# Reading a nanobody interface on a GNAT acetyltransferase

The target is an acetyltransferase (GNAT) family protein from Bacillaceae.

Target sequence: MITITPVKEQTKEDYDSFFKQEQDKEKLFNETWVQEHGYFLELDGQQLGFFVLYPINDKKVWLRRLVMSEQTNPALLIMVFDWISEKAKAQKFKELYVHVQDSSTSPLLEMNRFNETYEPPVHDPKDVDWFMKEL

Starting nanobody, numbered sequentially: EVQLVESGGGLVQPGGSLTLSCAASGFTSDILLMAWYRQAPGKKRELVAGIIGDSYTFYMDSVKGRFTISRDNAKNSVYLQMNSLRAEDTAVYYCAAVTMSPLFPSYWGQGTLVTVSS

This is the structural model for those sequences.
Amino acid sequence: MITITPVKEQTKEDYDSFFKQEQDKEKLFNETWVQEHGYFLELDGQQLGFFVLYPINDKKVWLRRLVMSEQTNPALLIMVFDWISEKAKAQKFKELYVHVQDSSTSPLLEMNRFNETYEPPVHDPKDVDWFMKEL
Amino acid sequence: EVQLVESGGGLVQPGGSLTLSCAASGFTSDILLMAWYRQAPGKKRELVAGIIGDSYTFYMDSVKGRFTISRDNAKNSVYLQMNSLRAEDTAVYYCAAVTMSPLFPSYWGQGTLVTVSS
């Protein structure tokens, strides 16, 4: 059973148990945008990942973070993007944005129906490439 | 040092076949996906085919039924079997890989030229 649970409904212990190996997790958990817009993704009680859907405006949303457990089955990554997209659509957004640090294309994003866009949807971060998917 | 090395490009007549190979080495994390891109002169690089894990495949519409992507995990290699080649398949073909960690950066080979001409 797939569940998507807001970070703000989780204890710090739940958050820390997922991110034990990540050095910056304490800082990230305290960020307002993580508390307001962050979610855990679980399958059958197992934590698969964590993501942030940051609203830009009433139509545009930004997948600002996506972190997957190293134990996640690679085949589930296609489904994870579908689940994130459906969550964003249920919140009435029309466009989903993702940024990458490399100027190269991203096979993972392109296989998930994202296309590169050259109009950044937000002012920061700078010097990144943007991909967008219509919902 | 991470490396992707393409081989198998060359000159072939329309209707002919080629097999492209890409050997991956130096990766410390499992390779999540491997893909073939191509870039024809004056055009942007485009995704041709991809494989996630060893079973989920993707193909661009213009190559479906003609091209087959496959992966040999023992050799850490990906292949593109190209059949019924057409002049519009002429391009430099690039191998790309994405790891499980980190998830978004992609790694690229140097490219191998495929020319389809009579």
């Amino acid at each position: 059973m797939i569940t998507i649970t807001p970070v703000k409904e989780q204890t710090k212990e739940d958050y820390d148990s997922f991110f034990k190996q990540e050095q910056d997790k304490e800082k990230l958990f305290n960020e307002t945008w993580v508390q307001e817009h962050g979610y855990f993704l679980e399958l059958d009680g197992q934590q698969l990942g964590f993501f942030v859907l940051y609203p830009i405006n009433d139509k545009k949303v930004w997948l600002r973070r996506l972190v997957m457990s190293e134990q996640t089955n690679p085949a589930l990554l296609i489904m994870v993007f579908d689940w994130i997209s459906e969550k964003a659509k249920a919140q009435k957004f029309k466009e989903l944005y993702v940024h990458v640090q490399d100027s190269s294309t991203s096979p993972l994003l392109e296989m998930n129906r994202f296309n590169e866009t050259y109009e950044p949807p937000v002012h920061d971060p700078k010097d990144v490439d943007w991909f967008m998917k219509e919902l | 040092e991470v490396q992707l090395v393409e081989s198998g490009g060359g000159l072939v007549q329309p209707g002919g076949s080629l097999t492209l190979s890409c050997a991956a080495s130096g990766f410390t994390s499992d390779i999540l996906l491997m893909a073939w891109y191509r870039q024809a002169p004056g055009k942007k690089r485009e995704l041709v085919a991809g494989i996630i894990g060893d079973s989920y495949t993707f193909y661009m519409d213009s190559v479906k039924g003609r091209f087959t992507i496959s992966r040999d995990n023992a050799k850490n290699s990906v292949y593109l079997q190209m059949n019924s080649l057409r002049a519009e398949d002429t391009a430099v073909y690039y191998c790309a890989a994405v790891t499980m960690s980190p998830l978004f950066p992609s790694y690229w080979g140097q490219g191998t030229l495929v020319t389809v001409s009579s």

All structures and binding effects described here are computed predictions, not measurements.

## Step 1

Problem: Binder F58, in CDR2, rests against target M111. What does F58R do?

Solution: It is predicted to strengthen binding and becomes the incumbent, the design that later changes build on. Arginine touches target M111 and R113 and hydrogen-bonds to the M111 backbone. That bond probably outweighs the nearby positive charge of R113.

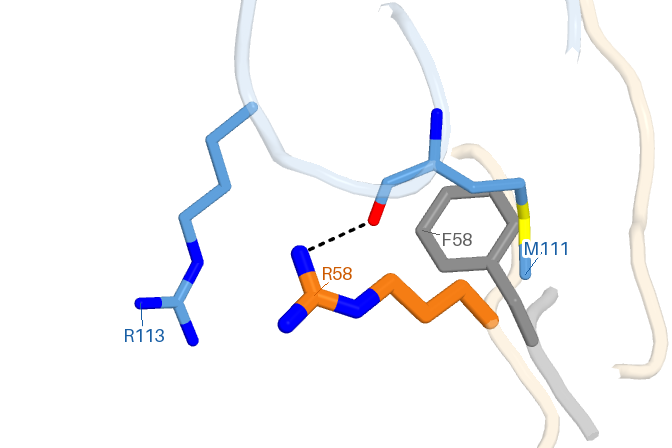
F58R beside target M111 and R113, with the old side chain gray, the new one orange and target residues blue. Here and below, any dashes link polar atoms that lie close in one sampled model; only those that persist from model to model count as bonds in the text.

## Step 2

Problem: Binder F104, in CDR3, sits among target L66, L108 and L109. How does F104L fare?

Solution: Predicted binding weakens, so F104 stays. Leucine finds no stable contact. Although hydrophobic, it seems to fill this patch less well than the broad ring.

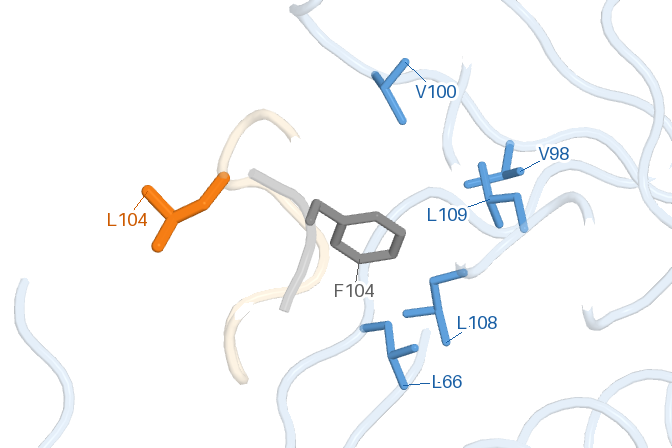
F104L with target L66, V98, V100, L108 and L109.

## Step 3

Problem: Binder L33, in CDR1, contacts target P107 and M111, while G50, in CDR2, grazes M111. What follows from L33W/G50A?

Solution: The pair is predicted to weaken binding greatly and is dropped. The binder cannot be placed reliably, leaving no contacts to interpret. Added bulk may crowd the target helix, but either change could be responsible.

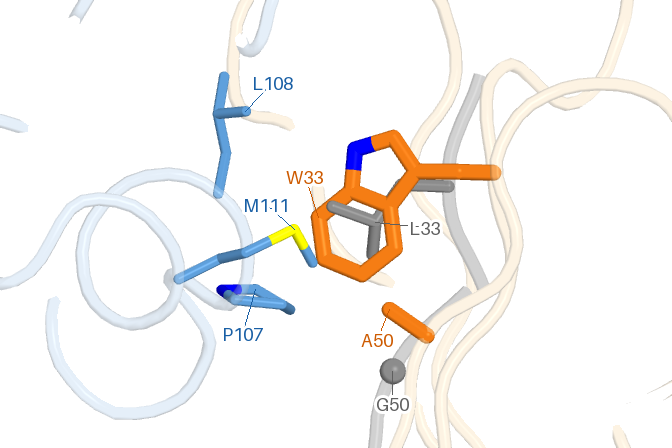
L33W/G50A with target P107, L108 and M111.

## Step 4

Problem: Binder D30, in CDR1, has no lasting partner, and Y56, in CDR2, leans on target I78. What is the effect of D30Q/Y56N?

Solution: Predicted binding strengthens greatly, and both changes enter the incumbent. Binder Q30 touches target P74 and forms hydrogen bonds with target E70 involving each residue's backbone, while N56 retains the I78 contact. Binder S29 also bonds to E70, and binder M100 gains target M68. Removing a negative charge near E70 plausibly lets CDR1 settle there, though neither change is tested alone.

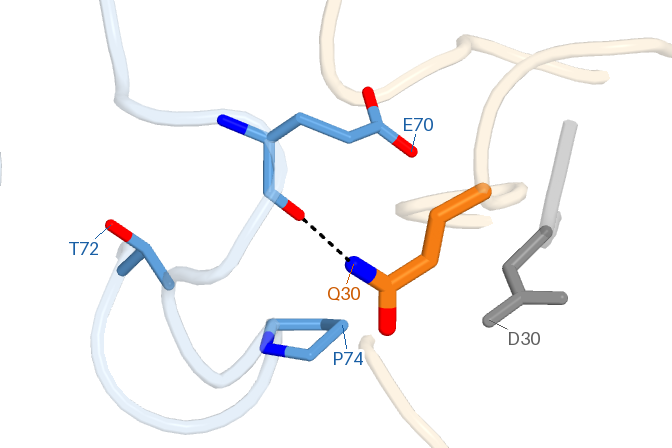
D30Q with target E70, T72 and P74.

## Step 5

Problem: In the binder's CDR3, M100 lies against target M68, E70 and P74, and S106 against target P107. How does M100F/S106F compare?

Solution: It is predicted to weaken binding sharply, and the incumbent stands. No trustworthy arrangement of the complex emerges. One or both rigid rings may fit poorly where a flexible chain and a small one sit.

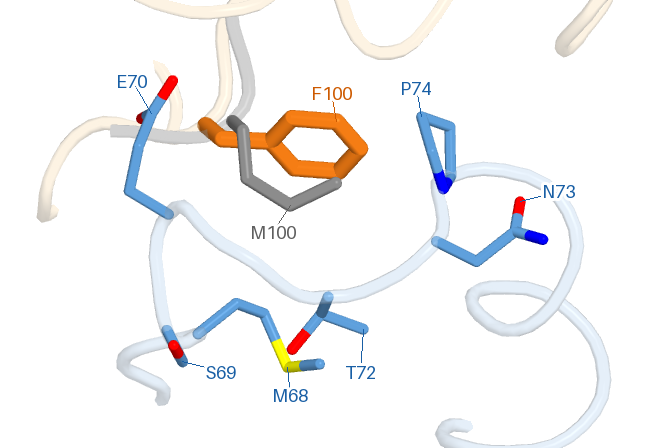
M100F, overlaid on the earlier design's pose, with target M68, E70, T72 and P74.

## Step 6

Problem: Binder Q30 hydrogen-bonds to target E70 and touches target P74, which G53 in CDR2 only brushes. What happens with Q30D/G53D?

Solution: Modelled binding is far weaker, so neither change is kept. Neither aspartate holds a contact, binder S29 loses target E70, and binder M100 loses target M68 and E70. Repulsion from the acidic E70 is a likely cause, with each aspartate's share unknown.

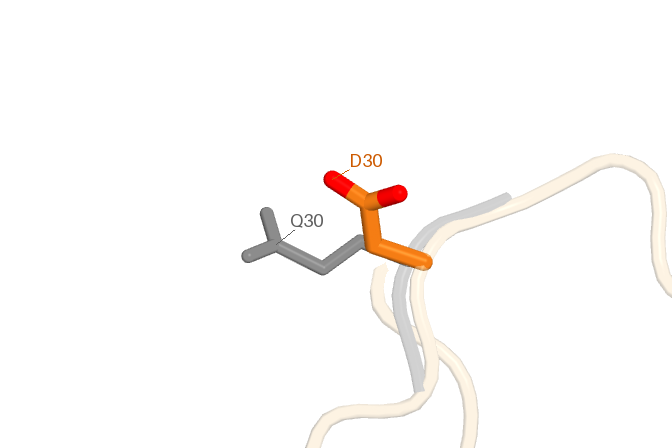
Q30D, with the old binder overlaid on the new pose and no target residue near enough to draw.

## Step 7

Problem: Binder N56 touches target I78, and binder M100 spans target M68, E70 and P74. What does N56F/M100Q do?

Solution: A large weakening of binding is predicted, and the incumbent remains. Binder F56 adds target M111, but Q100 only skims target S69 and E70, and CDR1's hydrogen bonds to E70 vanish. Polar glutamine may be a poor substitute for methionine's nonpolar packing, although F56 could contribute.

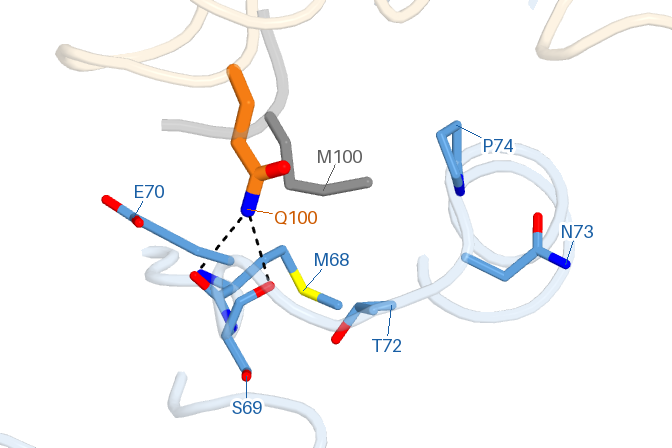
M100Q with target M68, S69, E70 and P74.

## Step 8

Problem: Binder I52, in CDR2, meets target I78 and M111, and binder M100 meets target M68, E70 and P74. What comes of I52W/M100W?

Solution: The pair is predicted to weaken binding substantially and is set aside. Binder W52 adds target L108 and N112, while W100 trades target E70 for T72 and L77. Binder S29 and the Q30 backbone lose their bonds to E70. The large rings may gain their contacts by displacing neighbours.

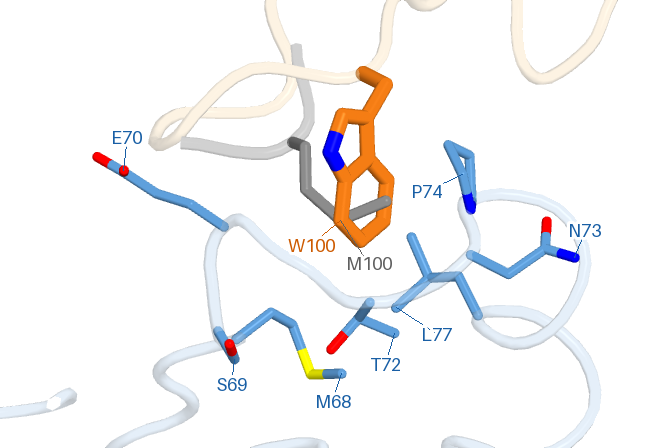
M100W with target M68, E70, T72, P74 and L77.

## Step 9

Problem: Binder Q30 engages target E70 and P74, and binder F104 nestles against target L66, V98 and L108. How does Q30D/F104M fare?

Solution: Predicted binding weakens greatly, leaving the incumbent in place. Binder D30 has no stable partner, S29 loses target E70, and M104 touches only target L77. Losing both the hydrogen bonds and the ring's packing probably matters, consistent with steps 2 and 6.

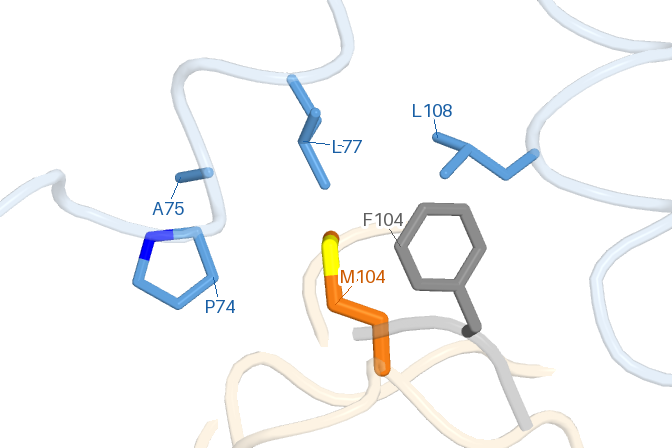
F104M, with the old binder overlaid on the new pose, beside target P74, A75, L77 and L108.

## Step 10

Problem: Binder I52 contacts target I78 and M111. What does the isomer swap I52L do?

Solution: It is predicted to weaken binding, so isoleucine stays. Leucine keeps target I78 but exchanges M111 for L77, and the binder's framework L47 also loses M111. With size unchanged, side-chain shape appears to matter.

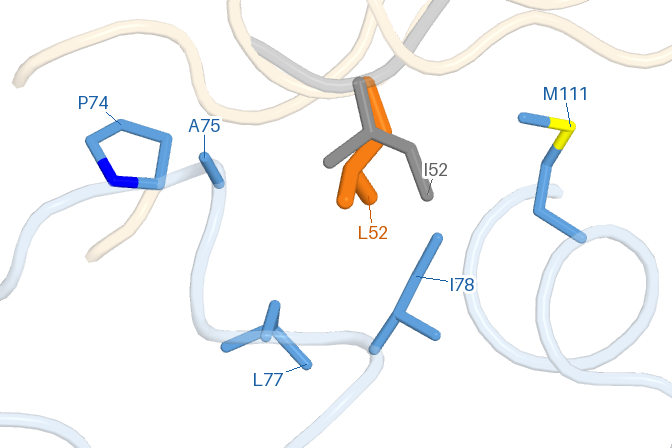
I52L with target L77, I78 and M111.

## Step 11

Problem: Binder S106 sits against target P107. What is the effect of S106I?

Solution: This single change is predicted to weaken binding severely and is discarded. Isoleucine still touches P107, but the binder's Q30 backbone and M100 lose target E70, and binder L103 loses target L66. Extra bulk may shift CDR3, which would also fit the phenylalanine in step 5.

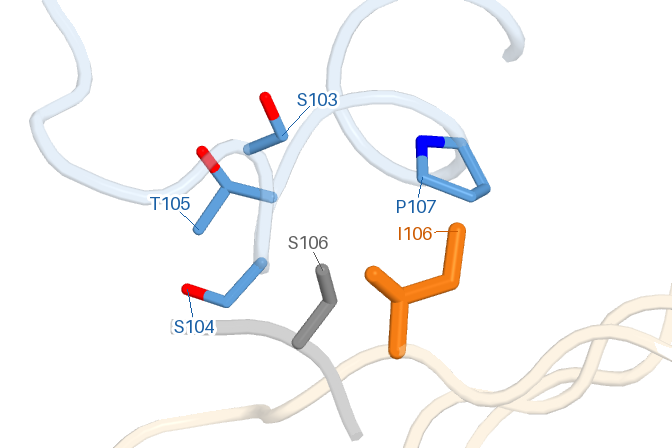
S106I with target S103, S104, T105 and P107.

## Step 12

Problem: Binder G50 grazes target M111, and binder F104 contacts target L66, V98 and L108. What follows from G50V/F104L?

Solution: Computed binding is much weaker, and the incumbent holds. Binder V50 reaches target M111, but binder L33 and L47 lose it, and L104 touches only target L109. F104L is already unfavorable alone, and valine may add to the cost by crowding its neighbours away.

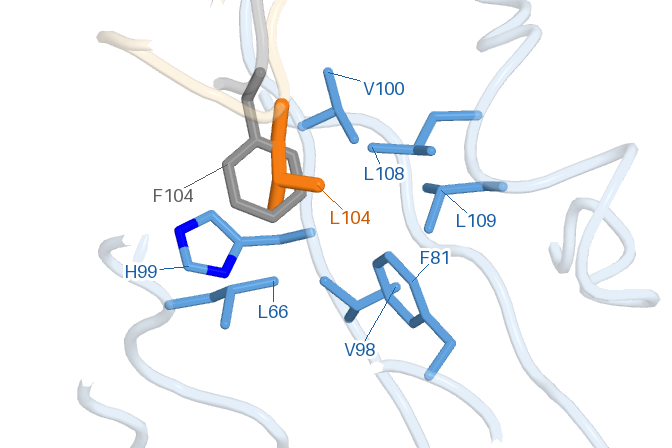
F104L with target L66, V98, L108 and L109.

## Step 13

Problem: Binder I51, in CDR2, has only glancing contact with target M111. How does I51L compare?

Solution: Predicted binding is essentially unchanged, and the incumbent keeps I51. Leucine is just as marginal to the interface, which probably explains why the same swap matters at position 52 but not here.

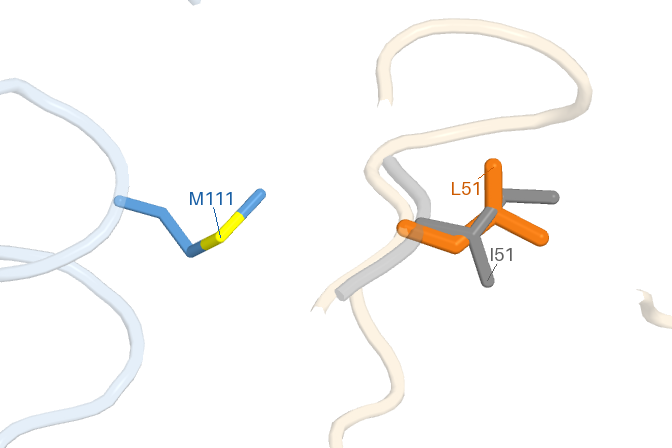
I51L with target M111.

## Step 14

Problem: Binder R58 touches target M111 and bonds to its backbone, while binder M100 covers target M68, E70 and P74. What happens with R58K/M100S?

Solution: Together they are predicted to weaken binding greatly, and neither is retained. Lysine touches M111 without the hydrogen bond, serine has no lasting contact, and CDR1 loses its bonds to target E70. Positive charge alone may not replace arginine, and serine is probably too short, but the effects cannot be separated.

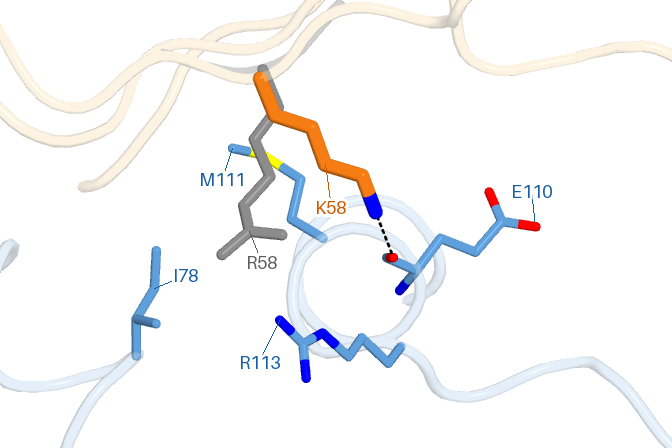
R58K with target I78, E110, M111 and R113.

## Step 15

Problem: In the binder's CDR3, S101 lightly brushes target E22 and E70, and L103 lies on target L66, M68 and L108. What does S101R/L103I do?

Solution: The pair is predicted to strengthen binding and joins the incumbent. Binder R101 forms salt bridges with target E22 and D24 and hydrogen-bonds to the backbone of target M68, while I103 keeps leucine's partners. A long, positive side chain reaching an acidic loop is the likelier explanation, though it is not tested alone.

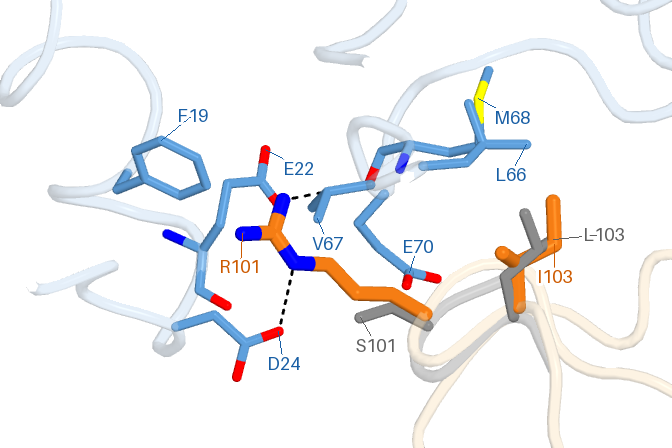
S101R/L103I with target E22, D24, L66, M68 and E70.

## Step 16

Problem: Binder L32, in CDR1, rests on target P74 and L77, and binder N56 now scarcely reaches target I78. How does L32I/N56Y fare?

Solution: Binding is predicted to weaken sharply, so the incumbent stays. Binder I32 keeps the same partners and Y56 contacts target I78 and M111, but binder Q30 loses its hydrogen bonds to target E70 and T72. Either the altered branching or the added ring may pull CDR1 out of position.

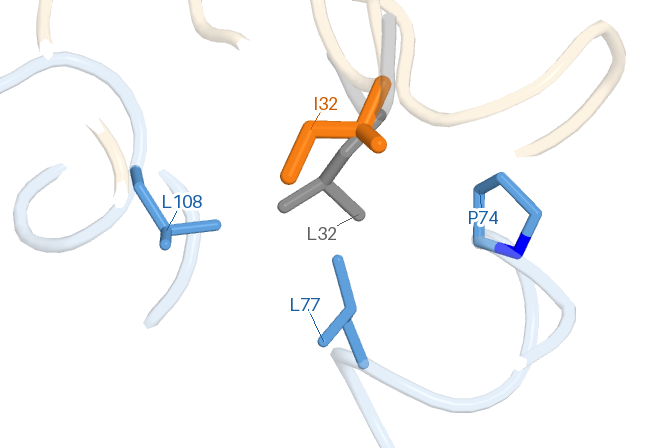
L32I with target P74, L77 and L108.

## The resulting design

The best design in the series carries D30Q/Y56N/F58R/S101R/L103I. It is predicted to bind far more strongly than the start, and its interface is modelled with confidence.

Final sequence: EVQLVESGGGLVQPGGSLTLSCAASGFTSQILLMAWYRQAPGKKRELVAGIIGDSNTRYMDSVKGRFTISRDNAKNSVYLQMNSLRAEDTAVYYCAAVTMRPIFPSYWGQGTLVTVSS

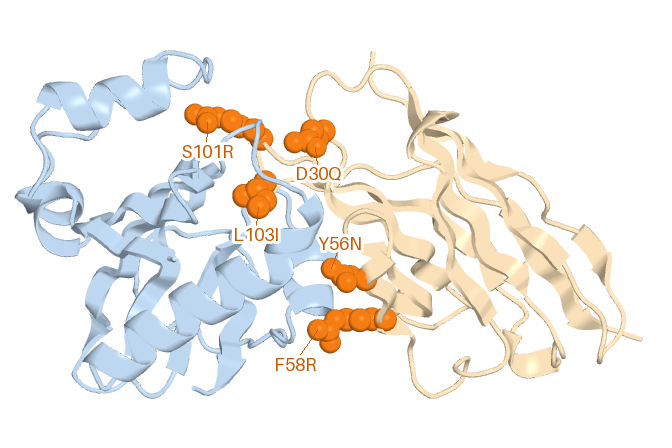
The whole final complex, with the target pale blue, the binder pale orange and side chains that differ from the start as orange spheres.

## What this target wants from a binder

The predictions favor a closely fitted hydrophobic centre. Aromatic F104 and aliphatic I103 on the binder cover target L66 and L108, while binder L32, L33 and I52 meet the target helices bearing P74, L77, I78, P107 and M111. Single changes support phenylalanine at 104 and isoleucine at 52 over leucine. Framework Y37 and W108 also contact target T105 and P107, though neither is varied.

Around that centre, the predictions favor specific polar partners: neutral S29 and Q30 for target E70, arginine at 58 for the backbone of target M111, and arginine at 101 for target E22 and D24. Flexible, nonpolar methionine suits binder position 100. The evidence for positions 30, 100 and 101 comes only from paired changes.

The predictions favor keeping binder S106 small and, less certainly, avoiding aspartate at 30 and 53, aromatic rings at 56, and added bulk at 33, 50 and 52. Many variants with weaker predicted binding gain packing somewhere while losing CDR1's hydrogen bonds to target E70, so each new contact should be weighed against what it displaces.